# Tuning a nanobody against a DUF1508 protein

The surface this nanobody covers combines the faces of several strands with neighbouring loops, offering hydrophobic side chains, acidic groups and exposed backbone. It belongs to a DUF1508 domain-containing protein from Chryseobacterium. All structures and binding changes here are computed, and none has been confirmed by measurement.

Target sequence: MAKYIIRKSFDGKYWWVLIAPNGDNLLTSDAYTSKEGCLNGVQTSKESLKDSNFKMLMTARKYEPYFTQIADNYQILARSEIYPAAYARDAATDTVKNYAADAVIEDLS

Starting nanobody: QVQLVESGGGLVQAEGSLRLSCLVSGDAFNYNSKGWYRQAPGKQREFVARIGTNGYTAYADSVRGRFTISKDNSKKTLYLQMGSLQPEDTAVYYCRLYGHDSYWGQGTQVTVSS

Predicted complex (target, then binder):
Amino acid sequence: MAKYIIRKSFDGKYWWVLIAPNGDNLLTSDAYTSKEGCLNGVQTSKESLKDSNFKMLMTARKYEPYFTQIADNYQILARSEIYPAAYARDAATDTVKNYAADAVIEDLS
Amino acid sequence: QVQLVESGGGLVQAEGSLRLSCLVSGDAFNYNSKGWYRQAPGKQREFVARIGTNGYTAYADSVRGRFTISKDNSKKTLYLQMGSLQPEDTAVYYCRLYGHDSYWGQGTQVTVSS
Repeated sequence: MAKYIIRKSFDGKYWWVLIAPNGDNLLTSDAYTSKEGCLNGVQTSKESLKDSNFKMLMTARKYEPYFTQIADNYQILARSEIYPAAYARDAATDTVKNYAADAVIEDLS
Repeated sequence: QVQLVESGGGLVQAEGSLRLSCLVSGDAFNYNSKGWYRQAPGKQREFVARIGTNGYTAYADSVRGRFTISKDNSKKTLYLQMGSLQPEDTAVYYCRLYGHDSYWGQGTQVTVSS
């Protein structure tokens, strides 16, 4: 089962990660000033699961694959880890699309 | 609160070896990429090695083949095995958790004598 985990940073802001059923980190969000904002961000992430909501990227210098999740208005919601190859990055986006909508929310803030 | 505490630094002869450890408090260890950076006097902090939650490792070109990053999730500990050490490896070594907040340890000094 995939899960969204809500965390609180040193500066009092909130952020979430999406964790795959196998324990891999799929997405890490930007910071939010409130828990309510962070939970709204999780809901937006659960609703942003079309192909157009994923931007397939490479790092500038080493061309390492990663992706971002973007909302319909093109706001960046979250960023992935770096992957060893494009097929692994692409498979991770499929995992997000398959599991995020029904992922449980665990508040560790 | 997340705290990162490095250990294992010290003085070592050229061609010698050291193993650095970074103990991380809290669950962030299991859910975030983690890595090592270093800073020599008068230089900017530079990337050394990274390991993702997916197990993918990456290394700076200057250390590839000599250093090995690893982790133990049950002990919440990140390791850097450093071999074939040279004087230019002398630096303060920092562990890091990746994520929105970049958590850093206080560093451990590694000094390689010729």

Numbering runs sequentially along each chain rather than following an antibody scheme. At the start, the binder's CDR1 places Y31 against target I5 and I19. In CDR2, T53, N54 and Y56 meet target D24, N25 and the stretch from E81 to P84, while CDR3 reaches target S9, F10, W15 and A31. Each round mutates the incumbent, the best design so far, and is compared with it.

## Round 1

Consider T53→S with Y56→E, both in CDR2. Do they raise, lower or preserve predicted binding?

Result: They lower it sharply, and the variant cannot be placed reliably on the target. Serine lacks the methyl group of T53, which lay against target D24, N25 and E81. Glutamate replaces a ring that covered target I82, Y83 and P84, and its charge might repel target E64, the tyrosine's hydrogen-bond partner.

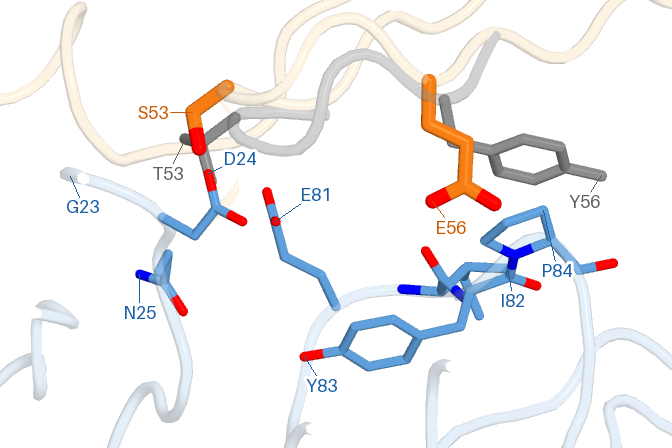
T53→S and Y56→E, overlaid on the earlier pose near target N25, E81 and Y83, with old side chains gray, new ones orange and target residues blue. Only one of the repeated predictions is pictured each time, with dashes for its possible hydrogen bonds; the text counts only contacts that most of the models share.

## Round 2

Is predicted binding lost with N32→M and S33→Q in CDR1?

Result: No, it is gained, and this variant becomes the incumbent. N32 only grazed target W15 and E81, whereas methionine rests against W15, a plausible match of flexible hydrophobic chain and aromatic ring. Glutamine trades serine's hydrogen bond to target E81 for packing against that residue. Either mutation could be responsible.

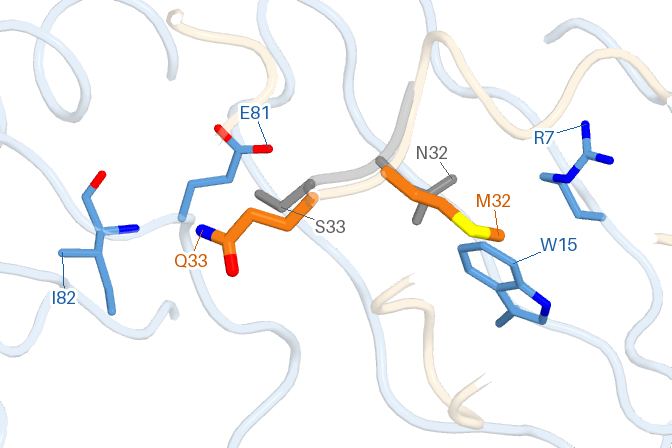
N32→M and S33→Q beside target W15 and E81.

## Round 3

Can you tell whether Q33→Y in CDR1, Y59→H in CDR2 and Y103→N in CDR3 damage the modelled interface?

Result: Yes, binding likely suffers. Y33 still lies against target E81, and H59 keeps the backbone hydrogen bond to target K62. N103 loses the tyrosine's faint contact with target S9 and W15. Such small differences do not clearly explain the decline.

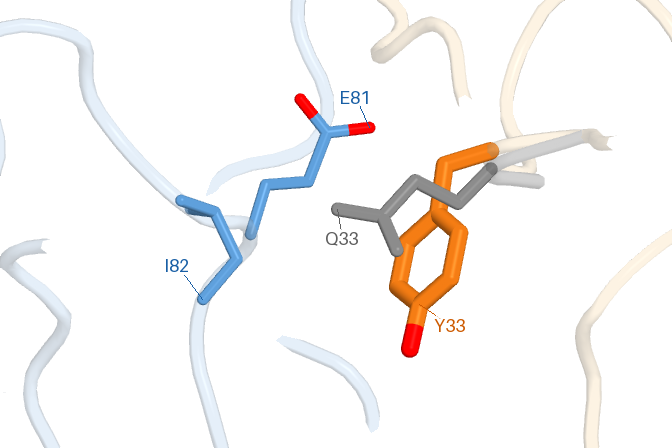
Q33→Y next to target E81 and I82.

## Round 4

Claim: a variant with Y31→N, R50→N and D101→N, one in each CDR, is predicted to bind about as well as the incumbent. True or false?

Result: False; it is predicted to bind worse. N31 retains contact with target I19 and its backbone bond to target N25, but no longer reaches target I5. N50 gives up the salt bridge to target E64, and binder Y59 releases target K62. These losses seem to outweigh N101, which replaces a like-charge encounter with target D11 by hydrogen bonds to D11 and S9.

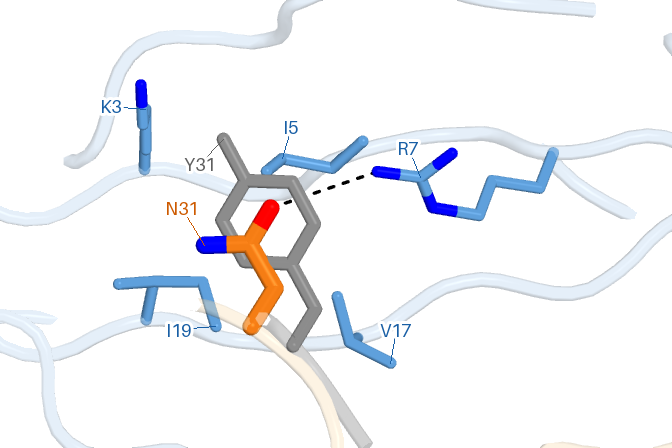
Y31→N among target I5, R7, V17 and I19.

## Round 5

Do A28→Q in CDR1 and Y56→K in CDR2 impair predicted binding?

Result: Yes, severely. Q28 makes fuller contact with target R7 than alanine did. K56 forms a salt bridge with target E64 and still touches target I82 and P84, but leaves Y83, while binder Y59 loses its bond to target K62. An added charge pair may be poor compensation for a broad aromatic face.

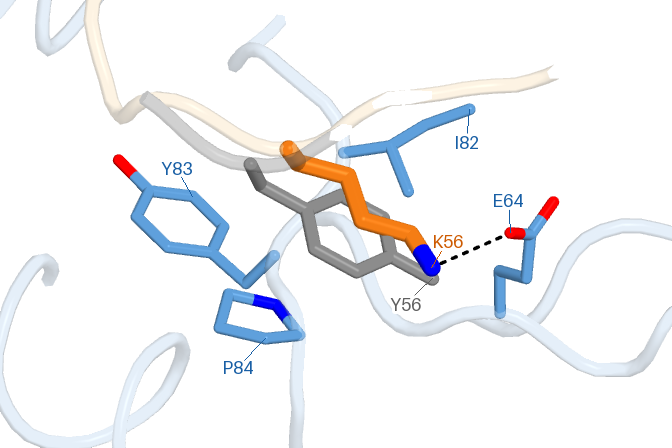
Y56→K near target E64, I82, Y83 and P84.

## Round 6

Do G52→I and Y56→W, both in CDR2, strengthen or weaken the modelled complex?

Result: They weaken it greatly, leaving no dependable binding position. G52 sat just within reach of target E81, where a branched hydrophobic side chain may fit badly. Tryptophan remains aromatic but could be too large for the site along target I82, Y83 and P84. The two effects cannot be separated.

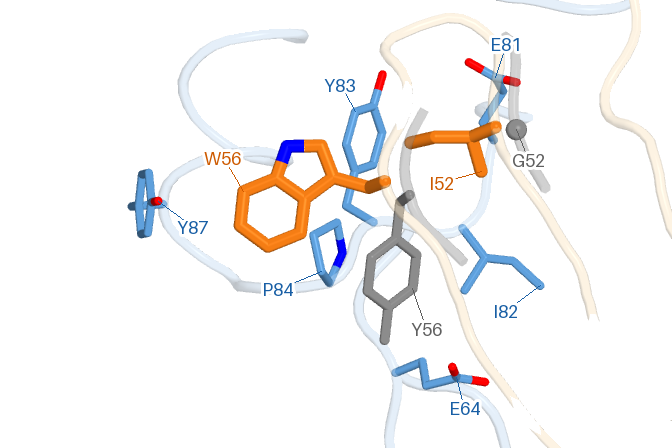
G52→I and Y56→W near target E81, I82, Y83 and P84.

## Round 7

Consider T53→Y, Y56→F and Y59→E, all in CDR2. Does predicted binding rise, fall or hold?

Result: It falls steeply, and no trustworthy complex emerges. T53 hydrogen-bonded to both target N25 and E81, and a bulky ring could plausibly disrupt that fit. F56 removes only a hydroxyl, while Y59 bonded to target K62 through backbone, which glutamate also has. Position 53 is therefore a reasonable suspect, though unproven.

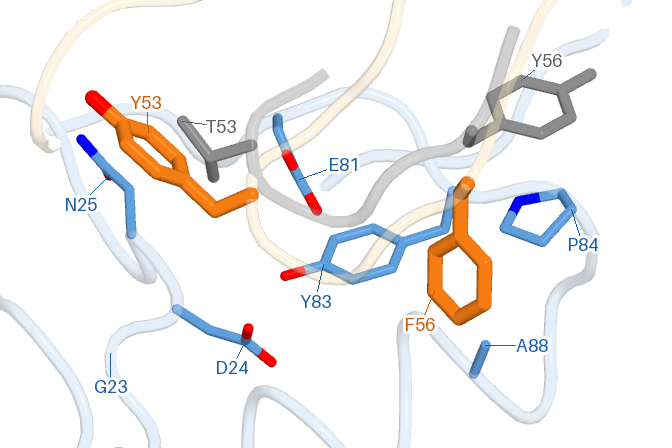
T53→Y and Y56→F near target N25, E81, Y83 and P84.

## Round 8

Is predicted binding lost with M32→N in CDR1 and T53→S in CDR2?

Result: Yes, it declines greatly. Restoring N32 removes the contact with target W15. S53 keeps threonine's hydrogen bonds but not its packing against target N25 and E81, and neighbouring binder N54 loses its bonds to target E81 and I82. Threonine's methyl group may help seat the whole loop.

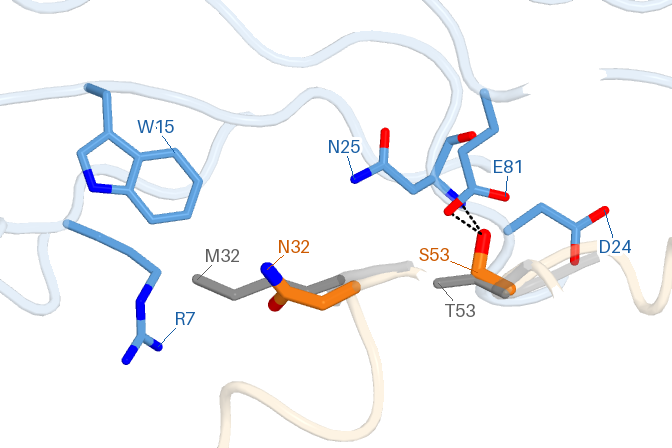
M32→N and T53→S near target W15, N25 and E81.

## Round 9

Would you expect M32→K in CDR1 and D101→F in CDR3 to damage the interface?

Result: Yes, binding likely suffers badly. K32 still leans on target W15, but brings a positive charge near target R7. F101 removes the like-charge pairing with target D11 without finding a lasting partner. The binder settles differently: D27 gains target R7 and Q33 gains target I82, but N54 loses its bonds to target E81 and I82, and Y56 slips off I82.

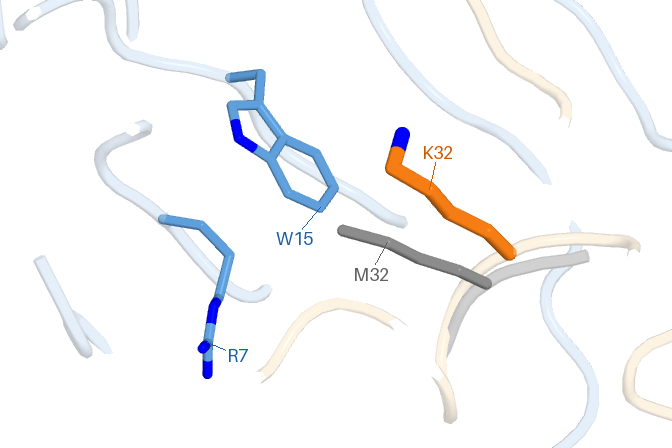
M32→K beside target R7 and W15.

## Round 10

Claim: Y31→R in CDR1, with N54→P and Y56→L in CDR2, leaves predicted binding about equal. True or false?

Result: False; it is far worse, and the binder's placement becomes uncertain. Arginine brings charge to hydrophobic target I5 and I19. Proline constrains the backbone and lacks the hydrogen-bond donors of N54, which engaged target E81 and I82. Leucine offers target Y83 and P84 no flat ring. Any of these could contribute.

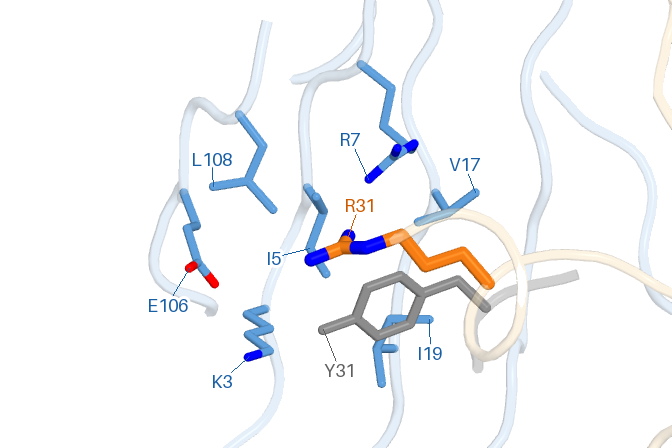
Y31→R overlaid on the earlier pose near target I5, R7 and I19.

## Round 11

Do T53→S in CDR2 and D101→N in CDR3 impair predicted binding?

Result: Yes, binding is expected to be weaker. N101 removes the charge near target D11 but this time makes no stable contact. Serine again keeps its hydrogen bonds while losing its packing, and binder N54 again lets go of target E81 and I82. Binder Y56 also leaves I82, although Q33 and R50 pick it up. The repetition suggests that threonine's shape matters alongside its hydroxyl.

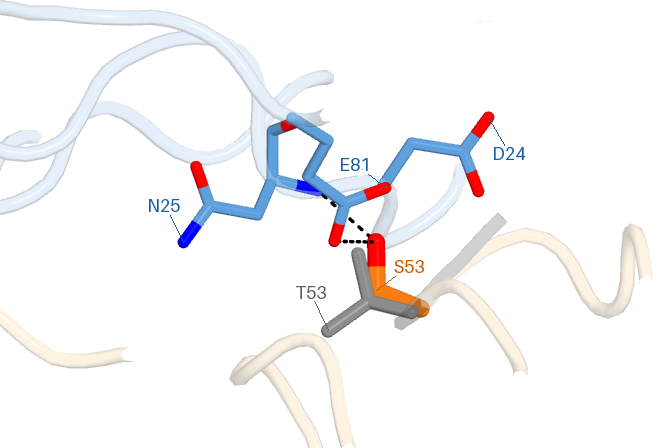
T53→S beside target D24, N25 and E81.

## Round 12

Do M32→N in CDR1 and Y56→R in CDR2 strengthen or weaken the modelled complex?

Result: They weaken it substantially. N32 again forfeits target W15, and R56 keeps target Y83 and P84 but not I82. Binder Q33 and R50 gain target I82, yet N54 loses its bonds to target E81 and I82, and Y59 its bond to target K62. Arginine appears an incomplete substitute for the ring, though N32 may share responsibility.

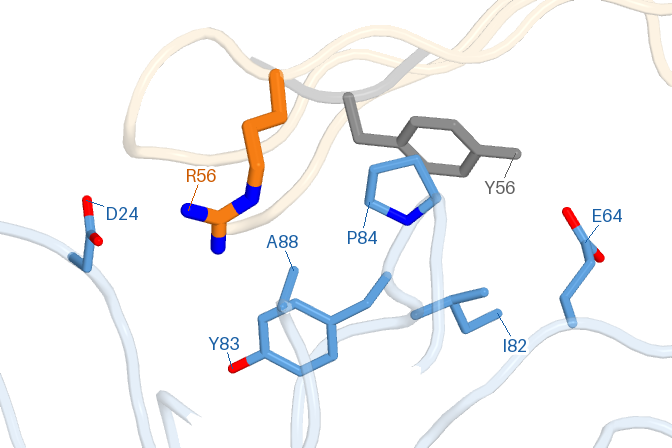
Y56→R near target E64, I82, Y83 and P84.

## Round 13

Consider A28→Q in CDR1, with G52→N and Y59→E in CDR2. Do they raise, lower or preserve predicted binding?

Result: They raise it, and all three enter the new incumbent. Where glycine hardly reached target E81, N52 lies against it and hydrogen-bonds to the backbone of target I82. Q28 merely brushes target R7, and E59 loses the bond to target K62. Elsewhere, binder Y31 gains target W15 as M32 leaves it, N54 adds a bond to target E81, H100 bonds to the backbone of target S29, and D101 escapes the repulsion from target D11. N52 is the most direct explanation, but it is not tested alone.

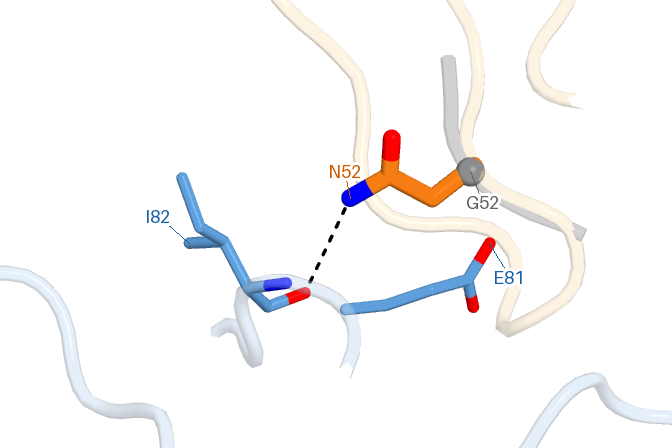
G52→N beside target E81 and I82.

## Round 14

Is predicted binding lost with T53→I and N54→M in CDR2?

Result: Yes, heavily, and the model finds no convincing arrangement. Isoleucine keeps threonine's branching but has no hydroxyl for target N25 and E81. Methionine removes the amide of N54, which bonded to target E81 and I82. This polar patch probably needs hydrogen-bond partners that hydrophobic chains cannot supply.

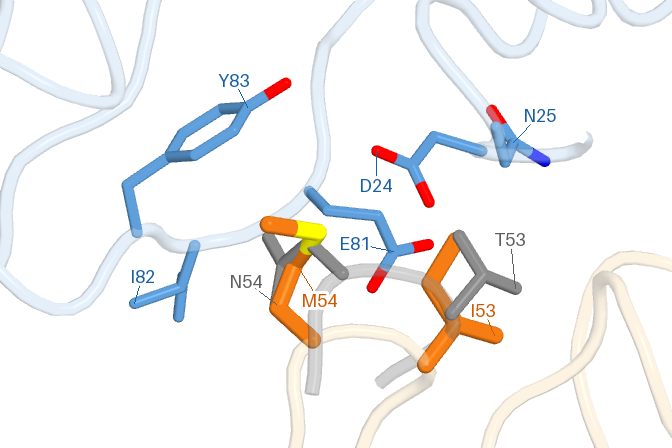
T53→I and N54→M near target N25, E81, I82 and Y83.

## Round 15

Can you tell whether Q28→E in CDR1 and T53→N in CDR2 damage the modelled interface?

Result: Yes, binding likely suffers. E28 turns a faint contact with target R7 into a salt bridge. N53 still touches target N25 and E81, but keeps only the hydrogen bond from its own backbone to E81, and binder N52 stops packing against E81. Polarity alone seems insufficient at position 53, and the new salt bridge does not rescue the pair.

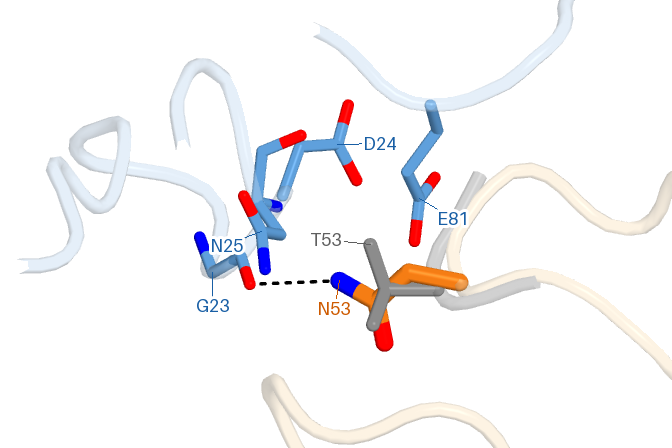
T53→N beside target D24, N25 and E81.

## Round 16

Claim: Q28→Y and Y31→R in CDR1, with R50→K in CDR2, leave predicted binding about equal. True or false?

Result: False; it is much worse, with no well-defined complex. Q28 and R50 were only marginal contacts, with target R7 and I82 respectively. Y31, however, covered target I5, R7, W15, V17 and I19. Placing arginine on that largely hydrophobic patch, beside another arginine, is the likeliest cause.

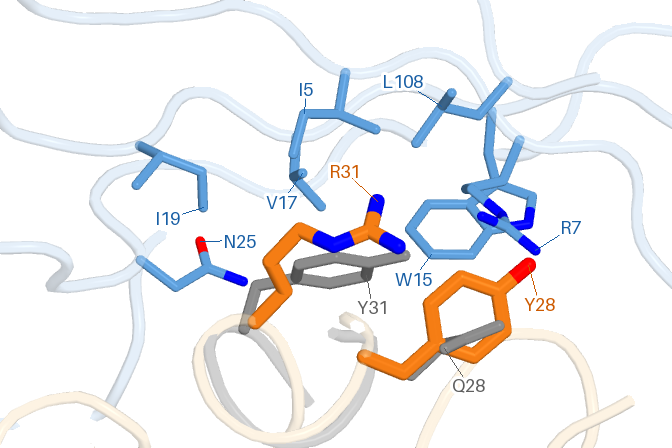
Q28→Y and Y31→R overlaid on the earlier pose near target I5, R7, W15 and I19.

## The final design

The best design comes from round 13 and carries A28→Q, N32→M, S33→Q, G52→N and Y59→E. It is predicted to bind far better than the start, with moderate confidence in the modelled interface.

Final sequence: QVQLVESGGGLVQAEGSLRLSCLVSGDQFNYMQKGWYRQAPGKQREFVARINTNGYTAEADSVRGRFTISKDNSKKTLYLQMGSLQPEDTAVYYCRLYGHDSYWGQGTQVTVSS

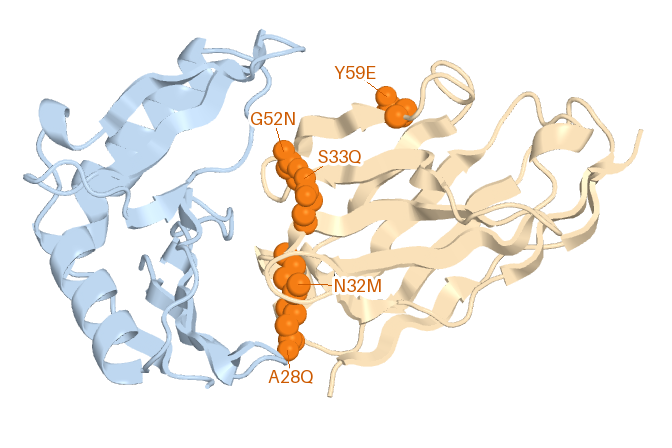
The whole final complex, with the target pale blue, the binder pale orange and side chains that differ from the start as orange spheres.

## What this target wants

The predictions favor tyrosine at binder position 31, over the hydrophobic strand face around target I5, V17 and I19, and at 56, along target E64, I82, Y83 and P84. They also favor compact polar residues in CDR2: N52 and N54 bonding to the backbone of target I82, and T53 linking target N25 and E81 with both hydrogen bonds and packing.

Binder H100, D101 and Y103 add support around target S9, F10, W15 and S29 to A31. M32 with Q33 is favored as a pair, although methionine's contact with target W15 does not persist.

Because mutations always come in groups, advice on single positions remains an inference. The predictions argue against replacing Y31, T53 or Y56, even conservatively, against hydrophobic residues at binder positions 52 to 54, and against adding a salt bridge at the expense of existing packing or hydrogen bonds.